# Tuning a nanobody against a UspA family universal stress protein

The nanobody covers a patch of helices and an adjoining loop on a UspA family universal stress protein from Burkholderiaceae. This surface mixes small and nonpolar side chains with charged ones. All structures here are predicted, and the effects on binding are computed from them rather than measured.

Target sequence: MTAIVLAMDGSTYSRHAATWLASTTCLAQPLIVHVVHVSPILGRTGFSAVDFETENREEARVVFESARGLLEGRVSELHEHWLRGNASEEILRFATENAVDLIIVGAKGIGALRSSIIGSVVSKIAAQSTVPALIVNPNDQEG

Starting nanobody: EVQLVESGGGVVQPGGSLRLSCVASRIDFSRYFMAWYRQTPGNQRDWLATITPNGSTSYADSVKGRFTVSRDNAKNTVYLQMNSLRPEDTALYYCRDLLYDYWGQGTLVTVSS

Predicted structure:
């Protein structure tokens, strides 16, 4: 059995990570997948609280819908978790609290600079995680 | 740019069958997860079925056993075979590239007696 956190943010990088998981044969079955999406908490933006929450809820819905399209029927259990806060912190806390075996993340997220090799969330997970983390790069998607 | 064009929709009686097609352009179709969705009178598109690059399929419970997704990589085409159609299957049907999130324009299916 492999319990997994799959962190997703709607980027093509996170969808690549999901396709790797959907097709992989190298993890011990059954696969228990927790798809985690983290929305920022309202801070210094000019948005109203209602508009901010509505936009974040729609983004989460789209992310989870993509995850279902990629993973439903291909893993033993698929669970969706919409969290609020700092992405790396919430992902790490969730992984530890739920005693998962593996964190899977795409190499970058939405809005990542083209010049960066690795996104800021992934860098923080790599520096701080006590749970093994798998970083999926699109060039590593060869089947 | 990926372009997806659905066809094959129409009017059919309850219990009838239709086959939808989705032709993709400007992609190496063989590497992509392709999916079918539908949008009923209401606000959201519902996932129906996915087919992986190697032909593995998955289905939403509401269509399992009645709908079959398939692909022909030589023709860059995904099919949705819909059998035992019901009035609640009336919807606008879309194909989708799950990796880059491209959608077709949709094809209308109406199931009425």
């Amino acid at each position: 059995m492999t319990a997994i956190v799959l962190a997703m943010d709607g980027s093509t990088y996170s969808r690549h990570a999901a396709t790797w998981l959907a097709s992989t044969t190298c993890l011990a079955q059954p696969l228990i997948v927790h798809v985690v999406h983290v929305s920022p908490i309202l801070g210094r933006t000019g948005f109203s609280a209602v508009d901010f929450e509505t936009e974040n809820r729609e983004e989460a819905r789209v992310v989870f819908e993509s995850a279902r399209g990629l993973l439903e029927g291909r893993v033993s259990e698929l669970h969706e978790h919409w969290l609020r806060g700092n992405a790396s912190e919430e992902i790490l806390r969730f992984a530890t609290e739920n005693a998962v075996d593996l964190i899977i993340v795409g190499a970058k997220g939405i809005g990542a600079l083209r010049s960066s090799i690795i996104g800021s969330v992934v860098s923080k997970i790599a520096a701080q995680s006590t749970v093994p983390a798998l970083i999926v790069n699109p060039n590593d998607q060869e089947g | 740019e990926v372009q997806l064009v659905e066809s094959g929709g129409g009017v059919v009686q309850p219990g009838g069958s239709l086959r939808l097609s989705c032709v993709a352009s400007r992609i190496d179709f063989s590497r992509y997860f392709m999916a079918w969705y539908r949008q009923t009178p209401g606000n959201q598109r519902d996932w129906l079925a996915t087919i992986t690059p190697n032909g593995s399929t998955s289905y939403a419970d509401s269509v399992k056993g009645r709908f079959t997704v398939s692909r022909d990589n030589a023709k860059n085409t995904v099919y949705l075979q819909m059998n035992s159609l019901r009035p609640e299957d009336t919807a606008l049907y879309y194909c989708r590239d799950l990796l880059y999130d491209y959608w077709g324009q949709g094809t209308l299916v109406t199931v009425s007696s």

Numbering is sequential along each chain, not an antibody scheme. At the start, binder F33 and L98 both rest against target L70. Binder Y37 and R96 engage target E65, while CDR2 hydrogen-bonds to target R74.

## 1. S56R

S56R, in CDR2, lowers predicted affinity. The serine hydrogen-bonds to target R74 through both backbone and side chain, whereas the mutant cannot be placed reliably. Putting one arginine beside another plausibly causes repulsion and crowding.

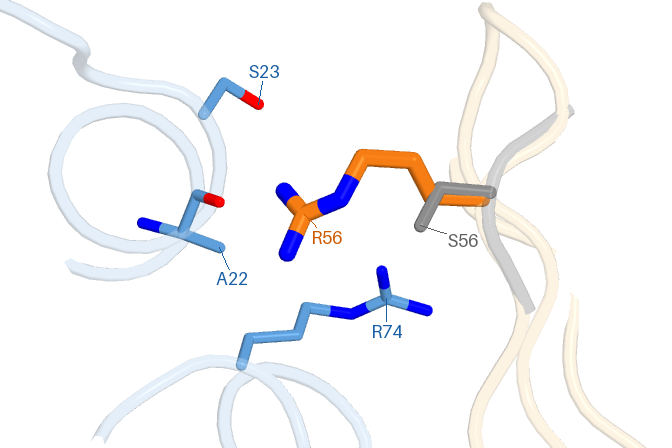
S56R overlaid on the earlier pose near target A22, S23 and R74, with the old side chain gray, the new one orange and target residues blue. Throughout, dashed lines are the polar contacts of just the one model drawn; the text counts only contacts that most of the models share.

## 2. T50H and L98K

With T50H in CDR2 and L98K in CDR3, the modelled interaction gets weaker. Binder T50 hydrogen-bonds to the backbone of target G69, and binder L98 lies against target G69 and L70. The mutant's docking is uncertain. Histidine's bulk or lysine's charge on a nonpolar patch could be responsible.

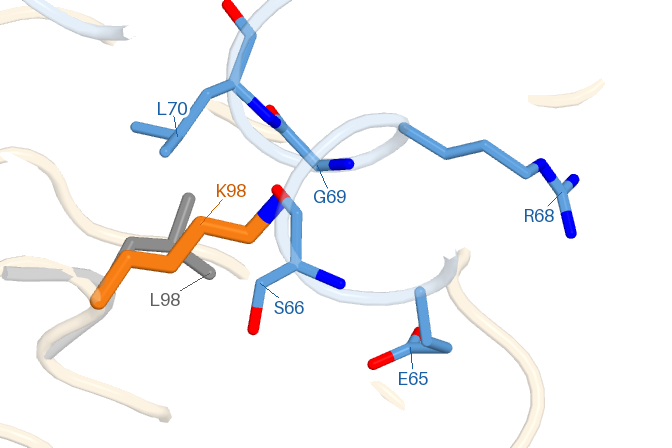
L98K overlaid on the earlier pose, near target G69 and L70.

## 3. D101P

The CDR3 mutant D101P is less likely to bind, by the model. The aspartate only grazes target R15, yet no dependable complex emerges with proline. Its rigid backbone may distort the loop.

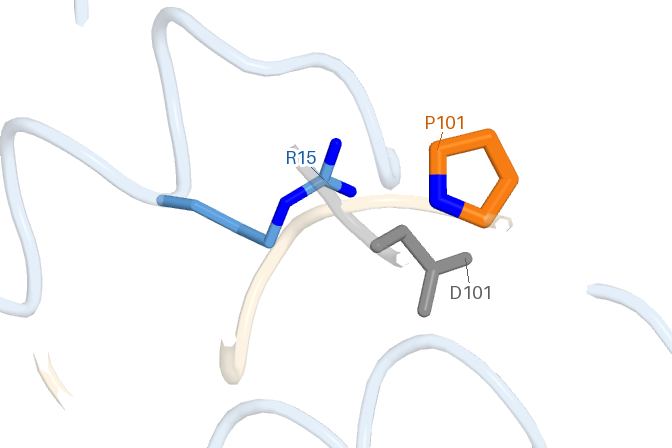
D101P superimposed on the earlier pose, beside target R15.

## 4. L99R

Predicted affinity is lower with L99R in CDR3. The leucine leans on target R15 and H16, and its backbone hydrogen-bonds to that arginine. The mutant has no clear binding mode, perhaps because it brings positive charge to an already basic spot.

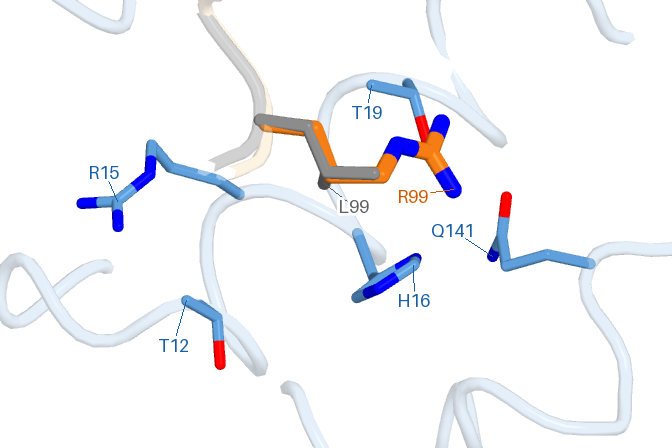
L99R overlaid on the earlier pose, near target R15 and H16.

## 5. N54E and T57P

Together, the CDR2 mutations N54E and T57P raise predicted affinity, and this mutant replaces the starting design as the running best. Before and after, position 54 makes no lasting contact and position 57 only brushes target R74. The contacts do not explain the gain, and neither mutation can be credited alone.

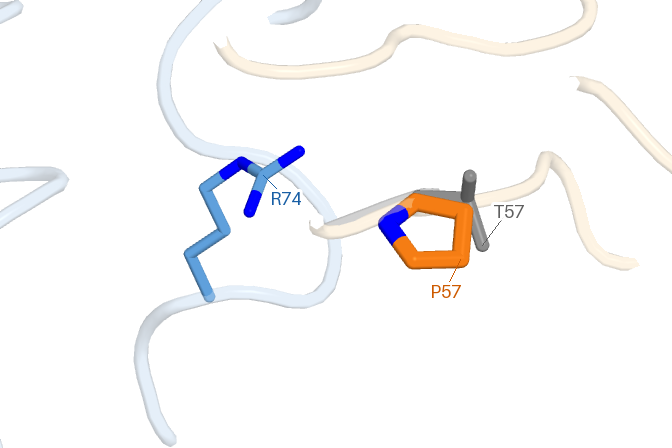
T57P beside target R74.

## 6. P57T and Y100H

Combining the CDR2 reversion P57T with Y100H in CDR3 weakens the modelled interaction. In the running best, the proline skims target R74 and the tyrosine rests on target T12. The mutant's placement is unreliable, and either mutation could account for the loss.

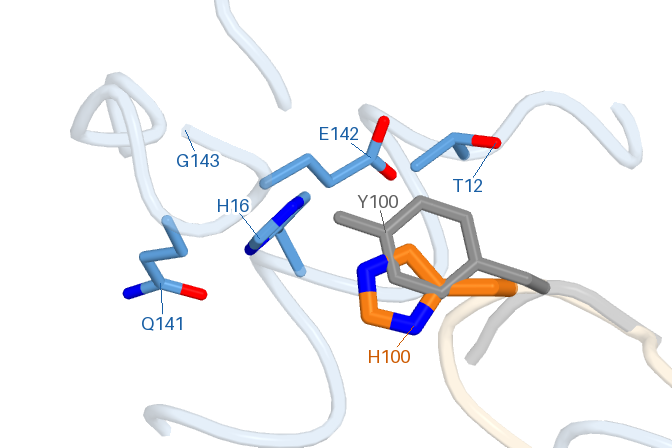
Y100H among target T12, H16 and E142.

## 7. L98Q

L98Q, in CDR3, leaves predicted affinity far lower. The leucine covers target G69 and L70 and makes a backbone hydrogen bond to target R15. With glutamine, the model finds no convincing complex. The two are similar in size, so polarity is the likely problem.

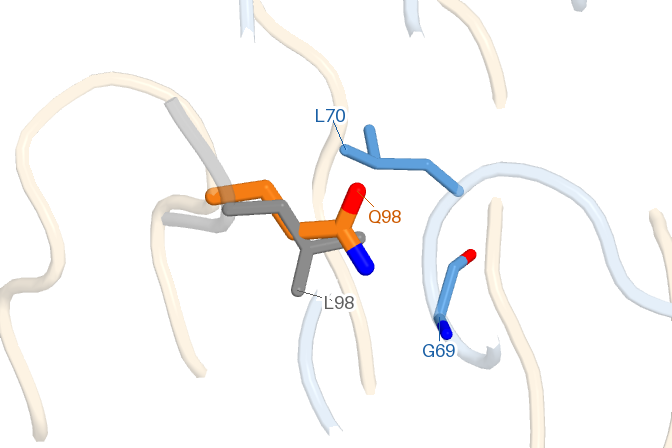
L98Q superimposed on the earlier pose, by target G69 and L70.

## 8. Y32R

With Y32R in CDR1, the modelled interaction gets much stronger, giving a new running best. The tyrosine has no consistent partner, but arginine forms salt bridges with D140 and E142 in the target's C-terminal tail and lies along the glutamate. This charge pairing apparently outweighs two costs: binder D28 now sits near the like-charged target D140, and binder T50 loses its packing against target G69.

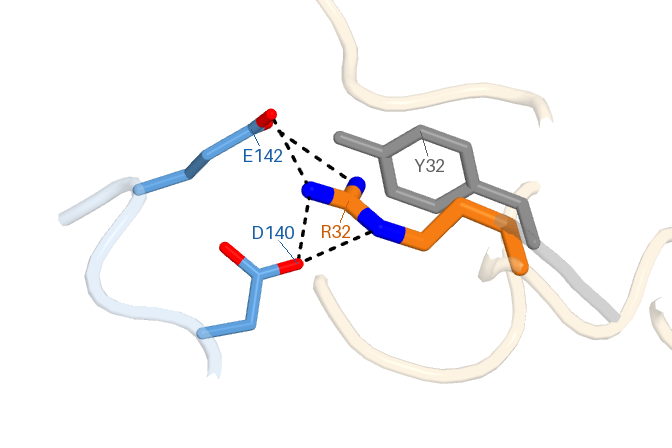
Y32R with target D140 and E142.

## 9. F33Y and D101S

The mutant carrying F33Y in CDR1 and D101S in CDR3 is far less likely to bind, by the model. The phenylalanine nestles against target T19, A22 and L70, while the aspartate hardly reaches target R15. No trustworthy pose remains. An added hydroxyl may fit this largely nonpolar site poorly, but D101S could also matter, since D101P is unfavorable alone.

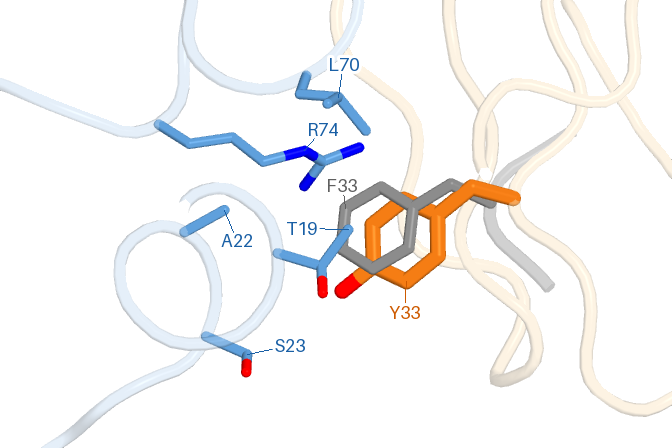
F33Y near target T19, A22 and L70.

## 10. Y100N

Y100N, in CDR3, sharply lowers predicted affinity. Tyrosine spans target T12 and E142, whereas asparagine makes only glancing contact with target T12 and R15. Binder R32 also loses its salt bridge to target D140. The shorter side chain probably offers the tail less support.

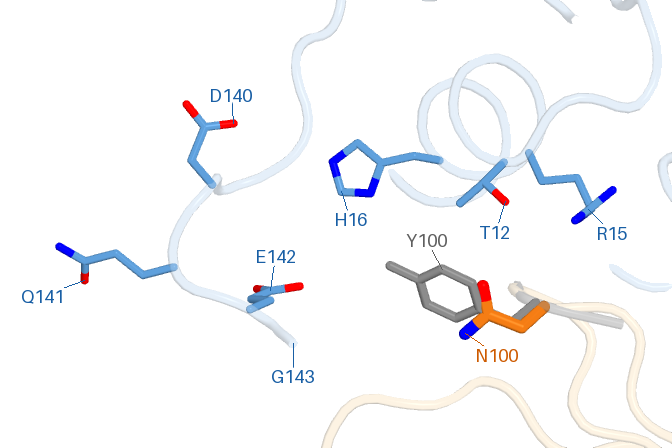
Y100N with target T12, R15, D140 and E142.

## 11. R96L

The modelled interaction is far weaker with R96L in CDR3. Arginine forms a salt bridge with target E65 and a hydrogen bond with target S66, and leucine keeps no stable contact. Binder Y37 loses its hydrogen bond to target E65 too, suggesting that the arginine organizes a small polar network.

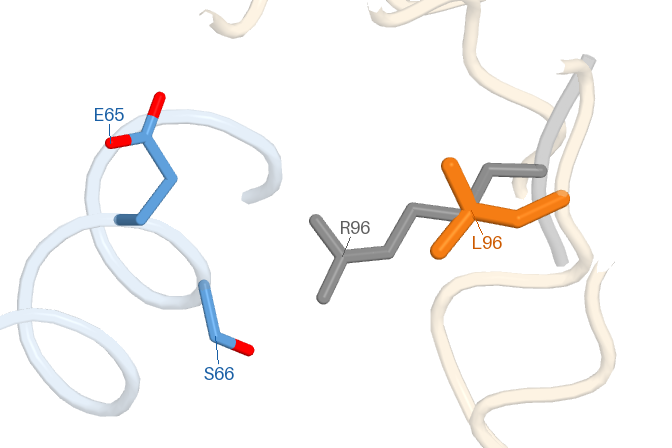
R96L beside target E65 and S66.

## 12. Y100M and Y102F

The CDR3 pair Y100M and Y102F leaves predicted affinity about unchanged, so the running best stays. Methionine keeps the contact with target T12 but not E142, and position 102 loses its faint touch on that glutamate. The salt bridge from binder R32 to target D140 disappears here as well, so its loss alone is unlikely to explain the Y100N result.

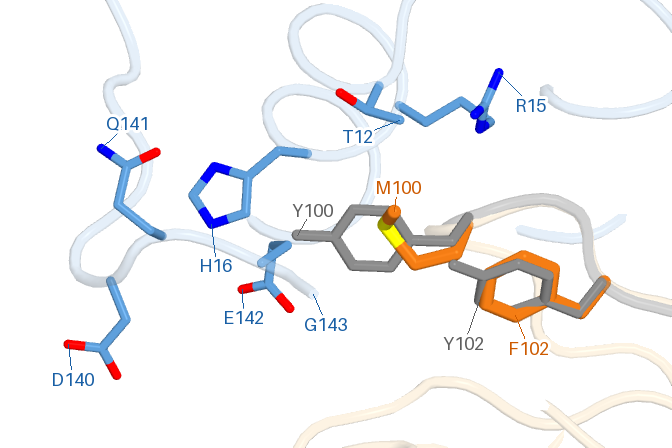
Y100M and Y102F near target T12, D140 and E142.

## 13. I51Y and L98W

I51Y in CDR2 plus L98W in CDR3 makes binding much less likely, by the model. Position 51 loses a marginal contact with target R74. Tryptophan touches target R15, T19, S66 and L70 and hydrogen-bonds to the serine, while binder E54 gains a hydrogen bond to target S23.

However, position 98 gives up target G69 and its backbone bond to target R15. Binder F33 loses target A22, and binder R32 its bridge to target D140. The large ring may displace its neighbors, though I51Y could share the blame.

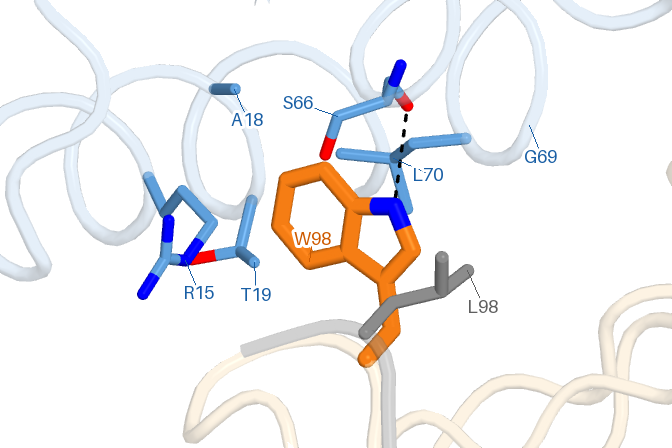
L98W among target R15, T19, S66 and L70.

## 14. L99V

Predicted affinity is higher with L99V in CDR3, which joins the running best. Valine stops pressing against target R15 but keeps the backbone hydrogen bond to it and the contact with target H16. Binder Y100 gains a hydrogen bond to target D140, and binder D28 is no longer near that aspartate. The smaller side chain may let the loop and tail settle together.

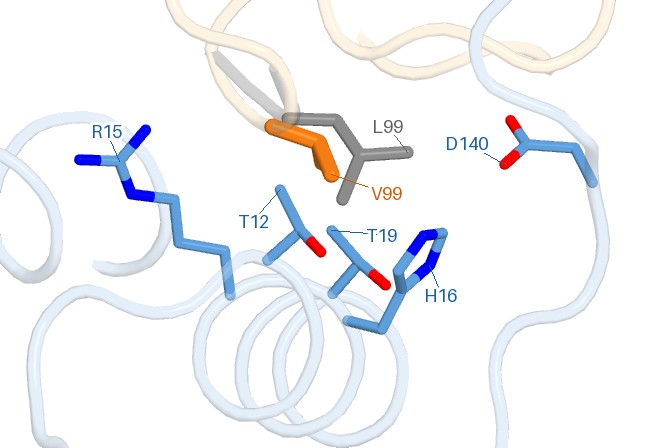
L99V with target R15, H16 and D140.

## 15. F33D and Y100L

With F33D in CDR1 and Y100L in CDR3, the modelled interaction gets much weaker. The phenylalanine covers target T19, A22 and L70. The tyrosine by now contacts target T12, D140 and E142 and hydrogen-bonds to target H16 and D140. The mutant cannot be docked with confidence. Burying a charge and losing those hydrogen bonds are both plausible causes.

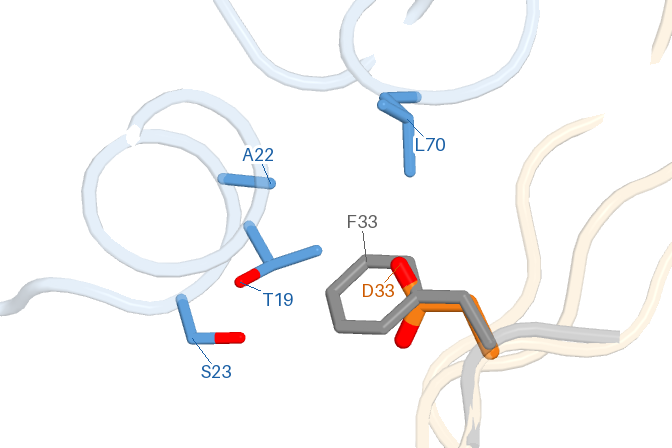
F33D overlaid on the earlier pose, near target T19, A22 and L70.

## 16. R32N

R32N, in CDR1, lowers predicted affinity. Arginine pairs with target D140 and hydrogen-bonds to the backbone of target Q141 and E142. Asparagine, shorter and neutral, holds none of them. Binder R31 shifts from target N139 and D140 to Q141, and binder Y100 loses its hydrogen bond to target H16. The arginine thus appears to anchor the tail.

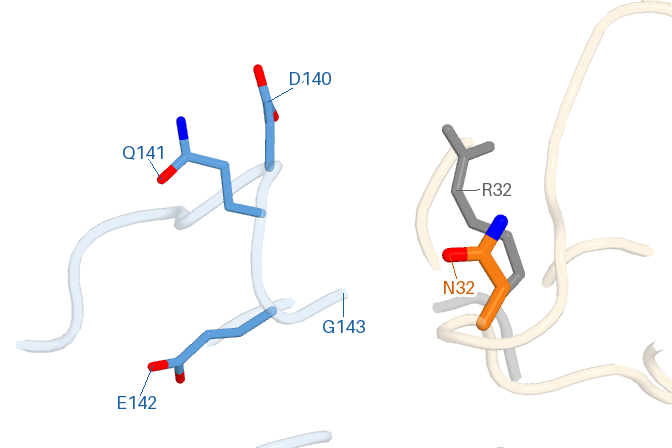
R32N beside target D140, Q141 and E142.

## What this target wants from a binder

The best design overall carries Y32R, N54E, T57P and L99V. Its interface is confidently modelled, and its predicted affinity is far higher than the starting nanobody's.

Final sequence: EVQLVESGGGVVQPGGSLRLSCVASRIDFSRRFMAWYRQTPGNQRDWLATITPEGSPSYADSVKGRFTVSRDNAKNTVYLQMNSLRPEDTALYYCRDLVYDYWGQGTLVTVSS

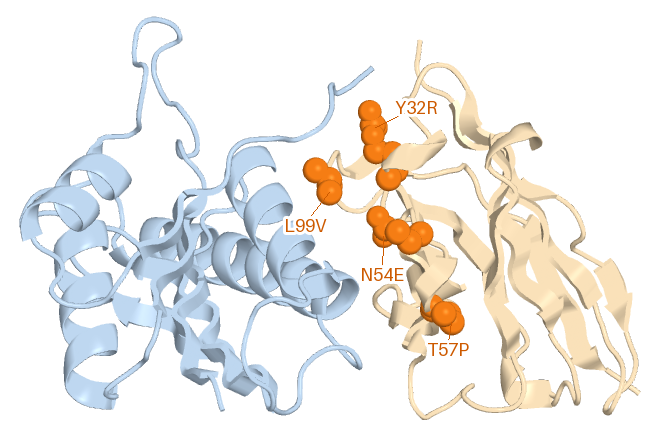
The whole final complex, with the target pale blue, the binder pale orange and side chains that differ from the start as orange spheres.

The predictions favor a nonpolar center, with binder F33 and L98 around target L70, flanked by arginines. Binder R96 meets target E65, and binder R32 reaches the acidic tail. Compact valine suits binder position 99, and small polar CDR2 residues such as S56 suit target R74. At binder position 100, tyrosine links helix and tail, although methionine is tolerated alongside Y102F. N54E and T57P are favored as a pair, for unclear reasons.

The model argues against arginine facing target R74 or R15, a polar side chain at binder position 98, asparagine at 100 and proline at 101. Replacing binder F33 or enlarging L98 also looks risky, though that evidence comes only from double mutants.